The target is A-type ATP synthase subunit E from Methanococcoides burtonii.

Target sequence: MGLETVIKDIMSAAQTEVNVINADADAEVSQILDDARQTAKKIMGDRLAKAEDDIKRLRQQEISSANLEVKRAMLNARKEVLDKVYNNAIDSIVSLPGSKQEELLKAIIDENDSNGSNIYSNKDSEKLVRKLSSLEYAGNIDCIGGLTIENSDGTVRLDYTYDMILKNVNEQSLKQTSDILFG

Starting nanobody, numbered sequentially like the target: QWQLVESGGGLVQAGGSLRLSCTASGFDFSAASLGWYRQTAGNEREWVALIAVGGRTSYADSVKGRFTISRDNAKNTVYLQMNSLKPEDTAVYYCTAREARGIFYNIEYWGQGTPVTVSS

Predicted starting complex, target first:
């Protein structure tokens, strides 16, 4: 056997071993890359799913906040309208002519002349109430106008103050408005 | 004939408790707002507590957190639970009932009162 044949056989065997090593390395690299791609796909998918859930939760929070704001605005607008009606009613009563105020007080006193012993009013009405009523004038009270009548032992009191009439009207109007809106 | 009859008053040591009751008859209790006032000698009656027809309660600042008003419409009775009593709470306590007659006036009924004394 010549020296050239032995060298050629050694080089061919070495090249075959190199090809096997390279093929095994290529297969291992492909497996590592495939595993990395699967891990990256899972991470990306999990992050996208969380982002979608976060967006859905945020939208639900925004809708709930907007609905609360609308309810607050409706309640405030209703209160403003009712406050204006109440104030206009007060202004109308306090601006009644003196003859109309006398007529109102006289009607109350005449209806209750036999039902009480003591009568109260504000200071401004005292002279008029003393003129119109035979009941004992028992003192001043803090009110817009009108009067209070009380029996002799103070156990029954009739409150005809304009303050109380306006409060009753306002409460009745709130009930009627609420029944229409929420009925 | 209407009635308001208070009970449960008496003598109690400071820091103690009392429960006042007021039983009503002769008017529509369920349609009335109920309240408690108190009076010391030489002074005007002081508002203490109110319970409305719908059950909403309110209190004078001097009794908030110590006193509780409640009502039992089945028994025609209003209660005032008074806790952590102070000598300043010494007074005659009056039960009241208020009934609206349409929009034009209210009728207010007043009991005869029950004395409460808080000793130091």
């Amino acid at each position: 056997m010549g020296l050239e044949t032995v060298i050629k056989d050694i080089m061919s065997a070495a090249q075959t071993e190199v090809n096997v090593i390279n093929a095994d390395a290529d297969a291992e690299v492909s497996q590592i890359l495939d595993d990395a791609r699967q891990t990256a796909k899972k991470i990306m998918g999990d992050r996208l799913a969380k982002a979608e859930d976060d967006i859905k939760r945020l939208r639900q929070q925004e809708i709930s906040s907007a609905n609360l704001e609308v309810k607050r605005a409706m309640l405030n607008a209703r209160k403003e309208v009712l406050d204006k009606v109440y104030n206009n009613a007060i202004d109308s009563i306090v601006s009644l002519p003196g003859s109309k105020q006398e007529e109102l007080l006289k009607a109350i006193i005449d209806e209750n002349d036999s039902n009480g012993s003591n009568i109260y009013s504000n200071k401004d009405s005292e002279k008029l109430v003393r003129k119109l009523s035979s009941l004992e004038y028992a003192g001043n009270i803090d009110c817009i106008g009108g009067l209070t009548i009380e029996n002799s032992d103070g156990t029954v009191r009739l409150d005809y103050t304009y303050d109380m009439i306006l409060k009753n009207v306002n409460e009745q109007s709130l009930k009627q408005t609420s029944d229409i809106l929420f009925g | 004939q209407w009635q308001l009859v208070e009970s449960g008053g008496g003598l109690v040591q400071a820091g103690g408790s009392l429960r006042l009751s007021c039983t009503a008859s002769g008017f529509d209790f369920s349609a009335a707002s109920l309240g408690w006032y108190r009076q010391t000698a030489g002074n005007e009656r002081e508002w203490v507590a109110l319970i409305a027809v719908g059950g909403r309660t309110s209190y004078a600042d001097s009794v908030k957190g110590r006193f509780t008003i409640s009502r039992d419409n089945a028994k025609n009775t209003v209660y005032l639970q008074m806790n952590s009593l102070k000598p300043e709470d010494t007074a005659v306590y009056y039960c009241t009932a208020r009934e609206a007659r349409g929009i034009f006036y209210n009728i207010e009924y007043w009991g005869q009162g029950t004395p409460v004394t808080v000793s130091s």

All structures and binding effects here come from computation, and none is an experimental observation.

## Round 1: Positions 100, 103 and 108

The starting nanobody is our template, meaning the best design so far. Combining p.Ala100His, p.Ile103Leu and p.Glu108Gln in its CDR3 loop is predicted to be severely damaging.

In the template, Ala100 grazes target Asn168, Ile103 rests against target Val169, and Glu108 makes a backbone hydrogen bond with target Arg157. The variant cannot be placed reliably, and we cannot single out a culprit.

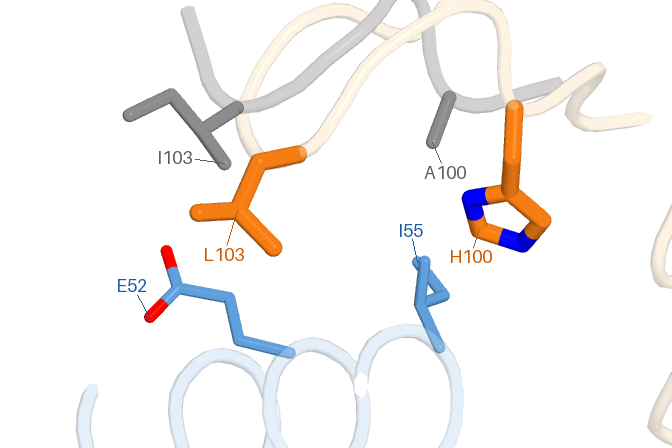
Substitutions p.Ile103Leu and p.Ala100His, with the old binder overlaid on the new pose, old side chains gray, new ones orange, and target Glu52 and Ile55 blue. Each close-up shows one of several predicted models, with close polar atoms joined by dashes; some don't hold up in repeat predictions, and the text doesn't count them.

## Round 2: Positions 31, 98 and 100

With p.Ala31Gly in CDR1 and p.Arg98Asp and p.Ala100Pro in CDR3, predicted binding is essentially unchanged.

Binder positions 31 and 98 have no lasting target contact before or after, and proline brushes target Asn168 just as alanine does. Their peripheral location may explain why even a charge reversal passes. The template stays.

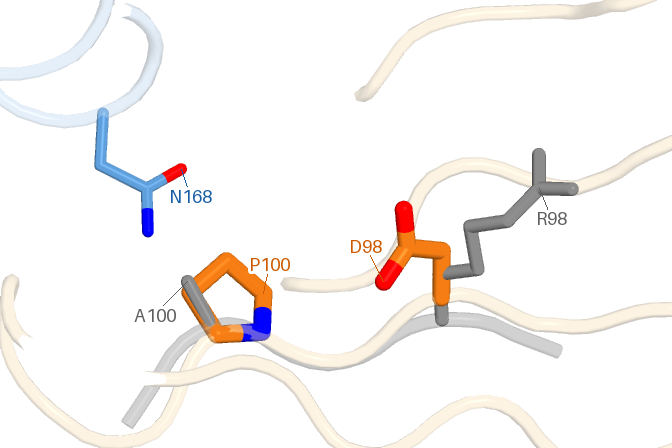
Substitutions p.Ala100Pro and p.Arg98Asp, with target Asn168.

## Round 3: Positions 99, 104 and 107

Together, the CDR3 substitutions p.Glu99Leu, p.Phe104Pro and p.Ile107Val are expected to reduce affinity sharply.

The template's Glu99 has no steady partner, its Phe104 skims target Asp159, Tyr160 and Ile165, and its Ile107 lies against target Leu158. No trustworthy pose emerges afterward. Proline restricts the backbone and could distort the loop, though its effect is not isolated.

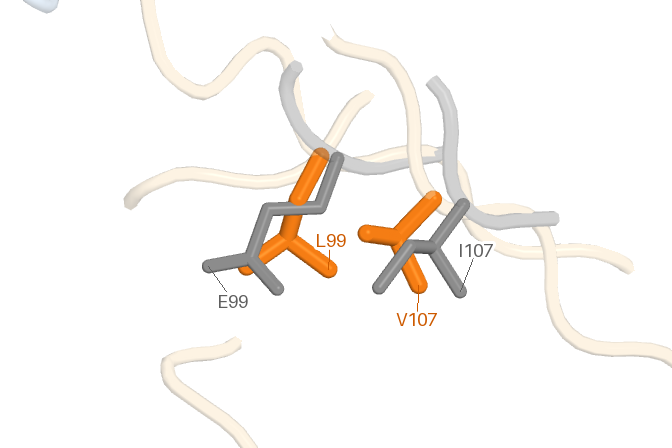
Substitutions p.Ile107Val and p.Glu99Leu, with the old binder overlaid on the new pose.

## Round 4: Position 102

On its own, p.Gly102Asn is predicted to be neutral.

Either residue at this CDR3 position only grazes target Asn168. Elsewhere, binder Arg98 gains packing against target Met164 and binder Ile107 against target Val156, while binder Ile103 loses its packing with target Val169. These shifts may cancel, and the substitution is not kept.

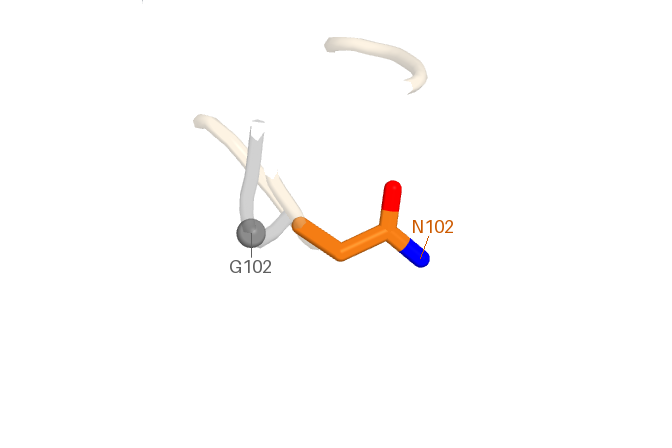
A close view of p.Gly102Asn.

## Round 5: Positions 52, 107 and 108

With p.Ala52Glu in CDR2 and p.Ile107Val and p.Glu108Gln in CDR3, the modelled interface improves. All three enter the template.

Binder position 52 has no steady contact either way, and the smaller Val107 still reaches target Leu158. Gln108 keeps the backbone bond to target Arg157, although it no longer packs there, and removes a negative charge beside target Asp159. Relief of that repulsion is a plausible explanation, but the three substitutions share the result.

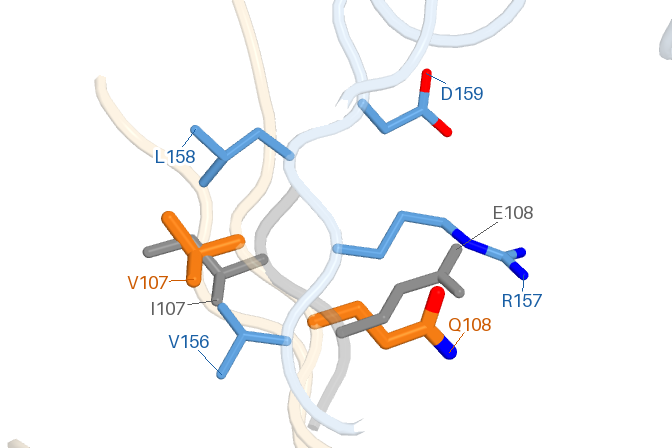
Substitutions p.Glu108Gln and p.Ile107Val, with target Val156, Arg157, Leu158 and Asp159.

## Round 6: Position 108

Next, p.Gln108Gly is predicted to be strongly deleterious.

The template's Gln108 bonds to target Arg157 through its backbone. Glycine could in principle do likewise, yet the variant has no dependable pose. Its flexibility may undermine the extended shape needed to pair with the target's strand.

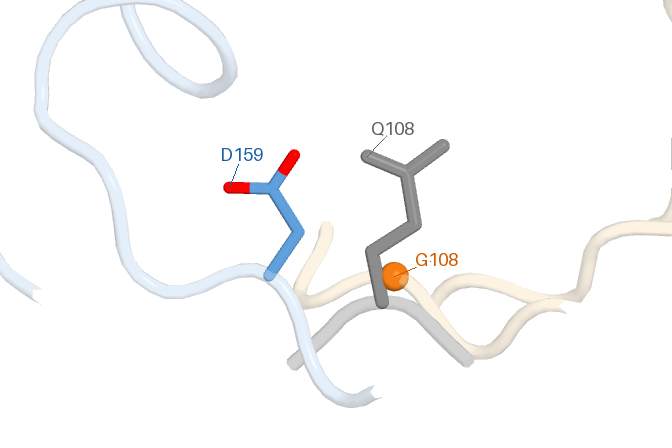
Substitution p.Gln108Gly and target Asp159, with the old binder overlaid on the new pose.

## Round 7: Position 105

With p.Tyr105Arg in CDR3, predicted binding is greatly reduced.

The binder's tyrosine sits against target Leu158 and Tyr160, an aliphatic and aromatic surface. With arginine, the binder's placement becomes uncertain. A charged group is probably a poor match for this largely nonpolar patch, and the template keeps tyrosine.

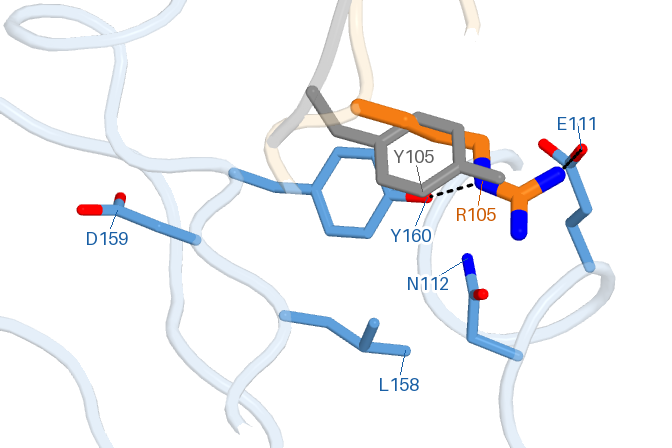
Substitution p.Tyr105Arg, with target residues including Leu158, Asp159 and Tyr160.

## Round 8: Positions 104, 107 and 109

When CDR3 receives p.Phe104Trp, p.Val107Ile and p.Tyr109Thr, the modelled interface deteriorates.

Binder positions 104 and 107 keep their contacts. However, Tyr109 packs against target Val156, whereas threonine only skims it and target Thr155. In the binder's framework, Trp2 loses its packing against both, and Trp110 against Thr155. New hydrogen bonds, from binder Gly102 to target Gln172 and binder Gln108 to target Arg157, apparently fail to compensate for the lost packing.

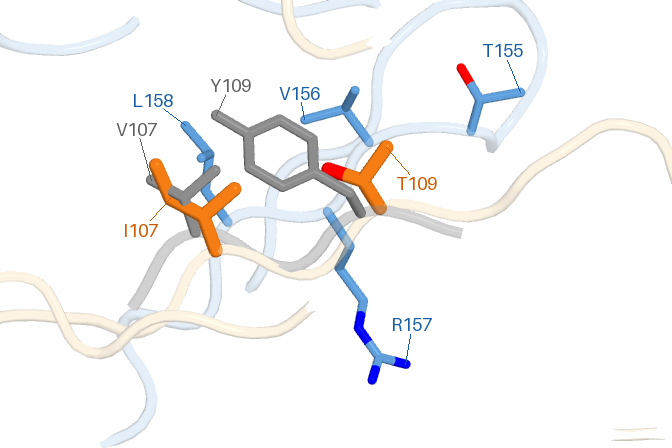
Substitutions p.Val107Ile and p.Tyr109Thr, with target Thr155, Val156, Arg157 and Leu158.

## Round 9: Position 105

The single substitution p.Tyr105Met is predicted to be slightly advantageous, and it joins the template.

Methionine covers target Leu158 and Tyr160, as tyrosine does. This suggests that a flexible nonpolar chain can stand in for the ring, although the contacts do not explain its small edge.

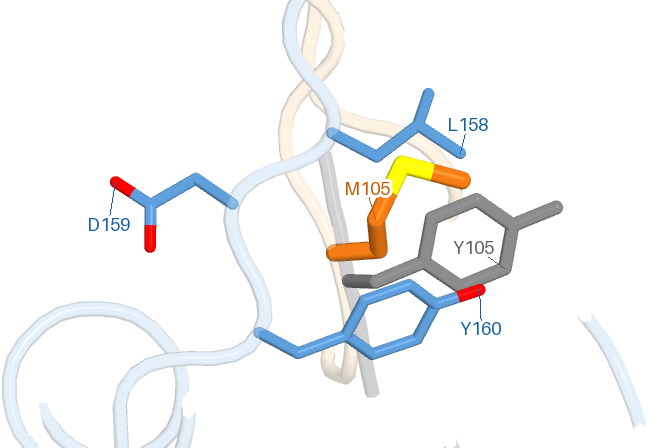
Substitution p.Tyr105Met, with target Leu158, Asp159 and Tyr160.

## Round 10: Positions 53, 101 and 105

Combining p.Val53Pro in CDR2 with p.Arg101Gln and p.Met105Tyr in CDR3 is expected to reduce affinity slightly.

Binder positions 53 and 101 make no persistent target contact in either form. The returning tyrosine meets target Tyr160 but lacks methionine's packing against target Leu158, which may contribute to the small loss.

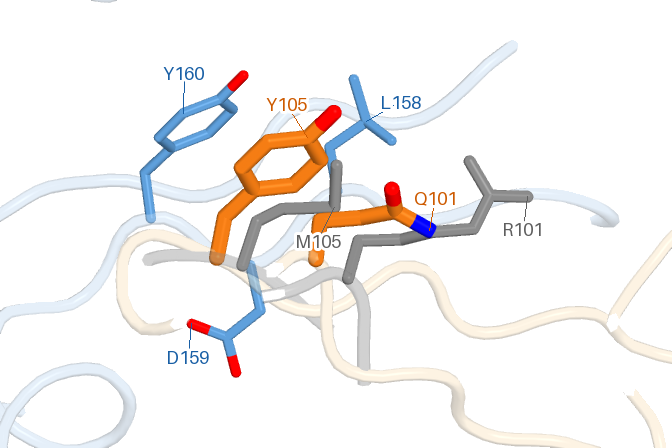
Substitutions p.Met105Tyr and p.Arg101Gln, with target Leu158, Asp159 and Tyr160.

## Round 11: Positions 53, 99 and 105

The related set p.Val53Pro, p.Glu99Leu and p.Met105Tyr is predicted to be tolerated, with no real gain, so the template stays.

Binder positions 53 and 99 still lack steady partners, while tyrosine now reaches both target Leu158 and Tyr160. Tyrosine and methionine therefore look nearly interchangeable. Since Leu99 passes here and Val107 is in the template, suspicion for round 3 falls on Pro104.

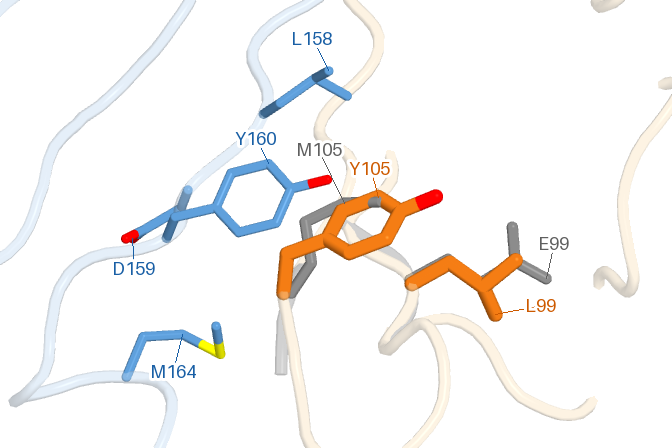
Substitutions p.Met105Tyr and p.Glu99Leu, with target Leu158, Asp159, Tyr160 and Met164.

## Round 12: Positions 100, 105 and 108

The trio p.Ala100Pro, p.Met105Tyr and p.Gln108Ile is predicted to be slightly beneficial, and all three are carried forward.

Pro100 gives up a faint contact with target Asn168, and Tyr105 maintains packing against target Leu158 and Tyr160. Ile108 retains the backbone bond to target Arg157 and adds packing against it. Isoleucine favors extended strands and can lie along arginine's nonpolar stem, so it may help, although it is not tested alone here.

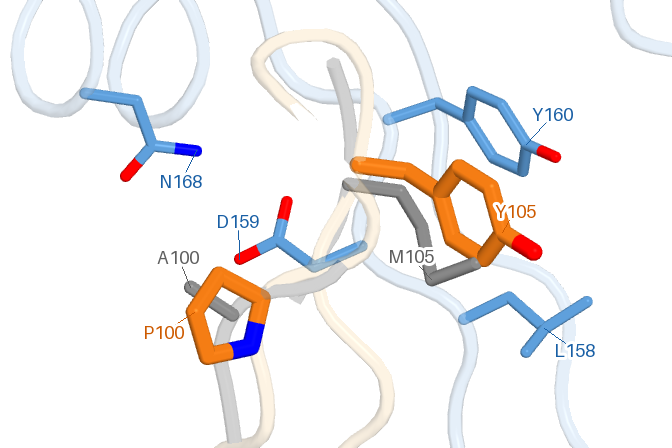
Substitutions p.Met105Tyr and p.Ala100Pro, with target Leu158, Asp159, Tyr160 and Asn168.

## Round 13: Position 109

At the end of CDR3, p.Tyr109Asn is predicted to be highly damaging.

The template's Tyr109 leans on target Val156, and with asparagine no reliable complex emerges. Together with the threonine in round 8, this suggests that a small polar side chain cannot replace the ring's broad packing surface.

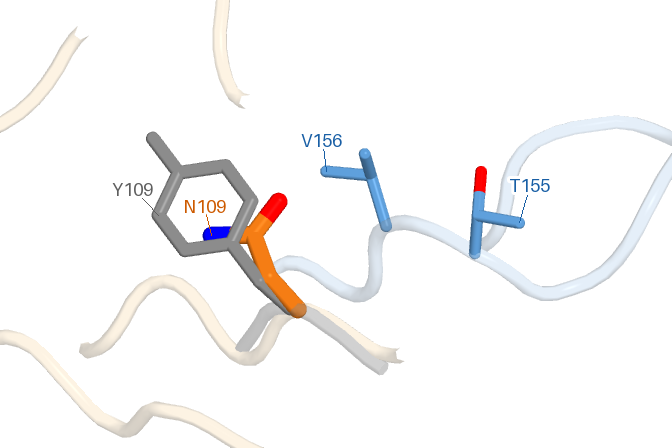
Substitution p.Tyr109Asn, with target Thr155 and Val156.

## Round 14: Position 108

With p.Ile108Glu, predicted binding is reduced, so isoleucine stays.

Glutamate preserves both the backbone bond and the packing with target Arg157, but returns a negative charge beside target Asp159. This supports the repulsion proposed in round 5. Other shifts may contribute: binder Arg45 approaches the like-charged target Arg157, and binder Arg98 loses its packing with target Met164. A new salt bridge between binder Glu52 and target Lys167 seems insufficient to offset them.

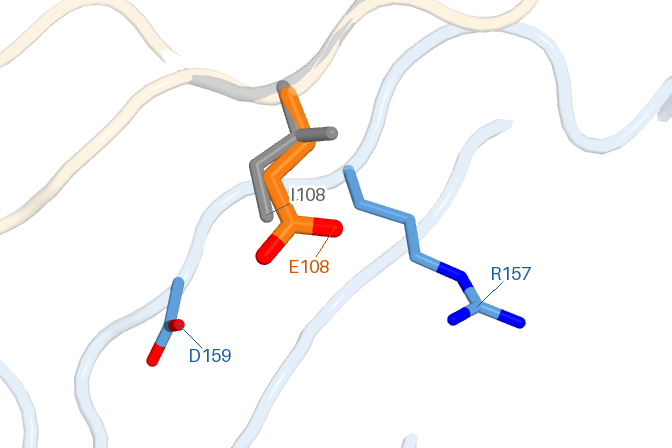
Substitution p.Ile108Glu, with target Arg157 and Asp159.

## Round 15: Position 106

In CDR3, p.Asn106Ser is expected to enhance affinity, and it enters the template.

Serine keeps the backbone bond to target Asp159 and the hydrogen bond to target Asn168, and adds packing against target Met164. Binder Arg98 now bonds to target Asn168 and packs against target Lys167 despite their like charges, while binder Tyr105 loses its packing with target Leu158. The shorter side chain may let the loop settle better against the target's helix.

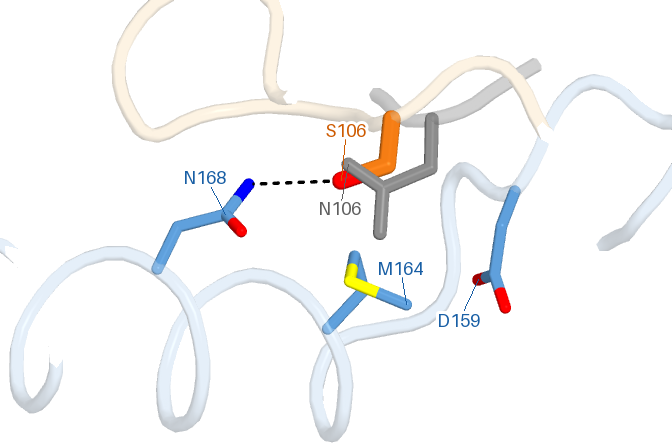
Substitution p.Asn106Ser, with target Asp159, Met164 and Asn168.

## Round 16: Positions 100, 102 and 105

With p.Pro100Asn, p.Gly102Ser and p.Tyr105Ser, the modelled interface deteriorates severely.

Binder Asn100 gains a hydrogen bond to target Asn168, which position 102 still only brushes. Ser105 keeps contact with target Tyr160 but loses the backbone bond that Tyr105 makes to Asn168. Binder Arg98 trades target Lys167 and Asn168 for a salt bridge with target Asp159, and binder Arg101 bonds to target Tyr160. The new polar contacts may be poor compensation for a large side chain at 105, though the cause is not isolated.

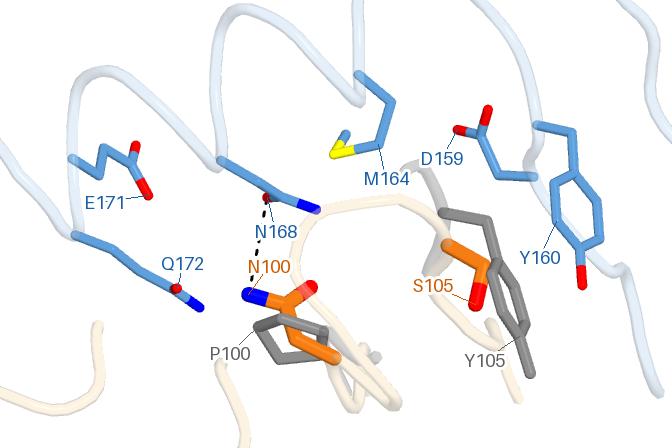
Substitutions p.Tyr105Ser and p.Pro100Asn, with target residues including Asp159, Tyr160, Met164 and Asn168.

## The resulting design

The best design comes from round 15 and is predicted to bind far better than the start, with a confidently modelled interface. It carries p.Ala52Glu, p.Ala100Pro, p.Asn106Ser, p.Ile107Val and p.Glu108Ile.

Final sequence: QWQLVESGGGLVQAGGSLRLSCTASGFDFSAASLGWYRQTAGNEREWVALIEVGGRTSYADSVKGRFTISRDNAKNTVYLQMNSLKPEDTAVYYCTAREPRGIFYSVIYWGQGTPVTVSS

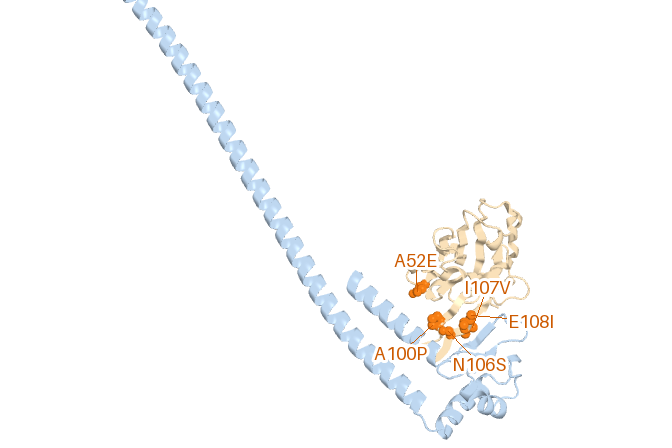
The whole final complex, with the target pale blue, the binder pale orange and side chains that differ from the start as orange spheres.

## What the target wants

The predictions favor a binder whose positions 106, 108 and 110 pair backbone to backbone with target Asp159, Arg157 and Thr155, respectively. Along that stretch, they prefer a small hydrogen-bonding serine at 106 and an uncharged isoleucine or glutamine at 108, with valine or isoleucine at 107 against target Leu158.

They also favor substantial packing on either side: tyrosine or methionine at 105 against target Tyr160, and tyrosine at 109 against target Val156. Binder Trp2 and Trp110 cover the area around target Thr155, while binder Arg98 and Ile103 meet the helix, though none of these four is tested alone.

The predictions argue against glutamate or glycine at 108, arginine at 105 and small polar residues at 109. Proline at 104 and serine at 105 also look unfavorable, with less certainty because each appears only alongside other substitutions.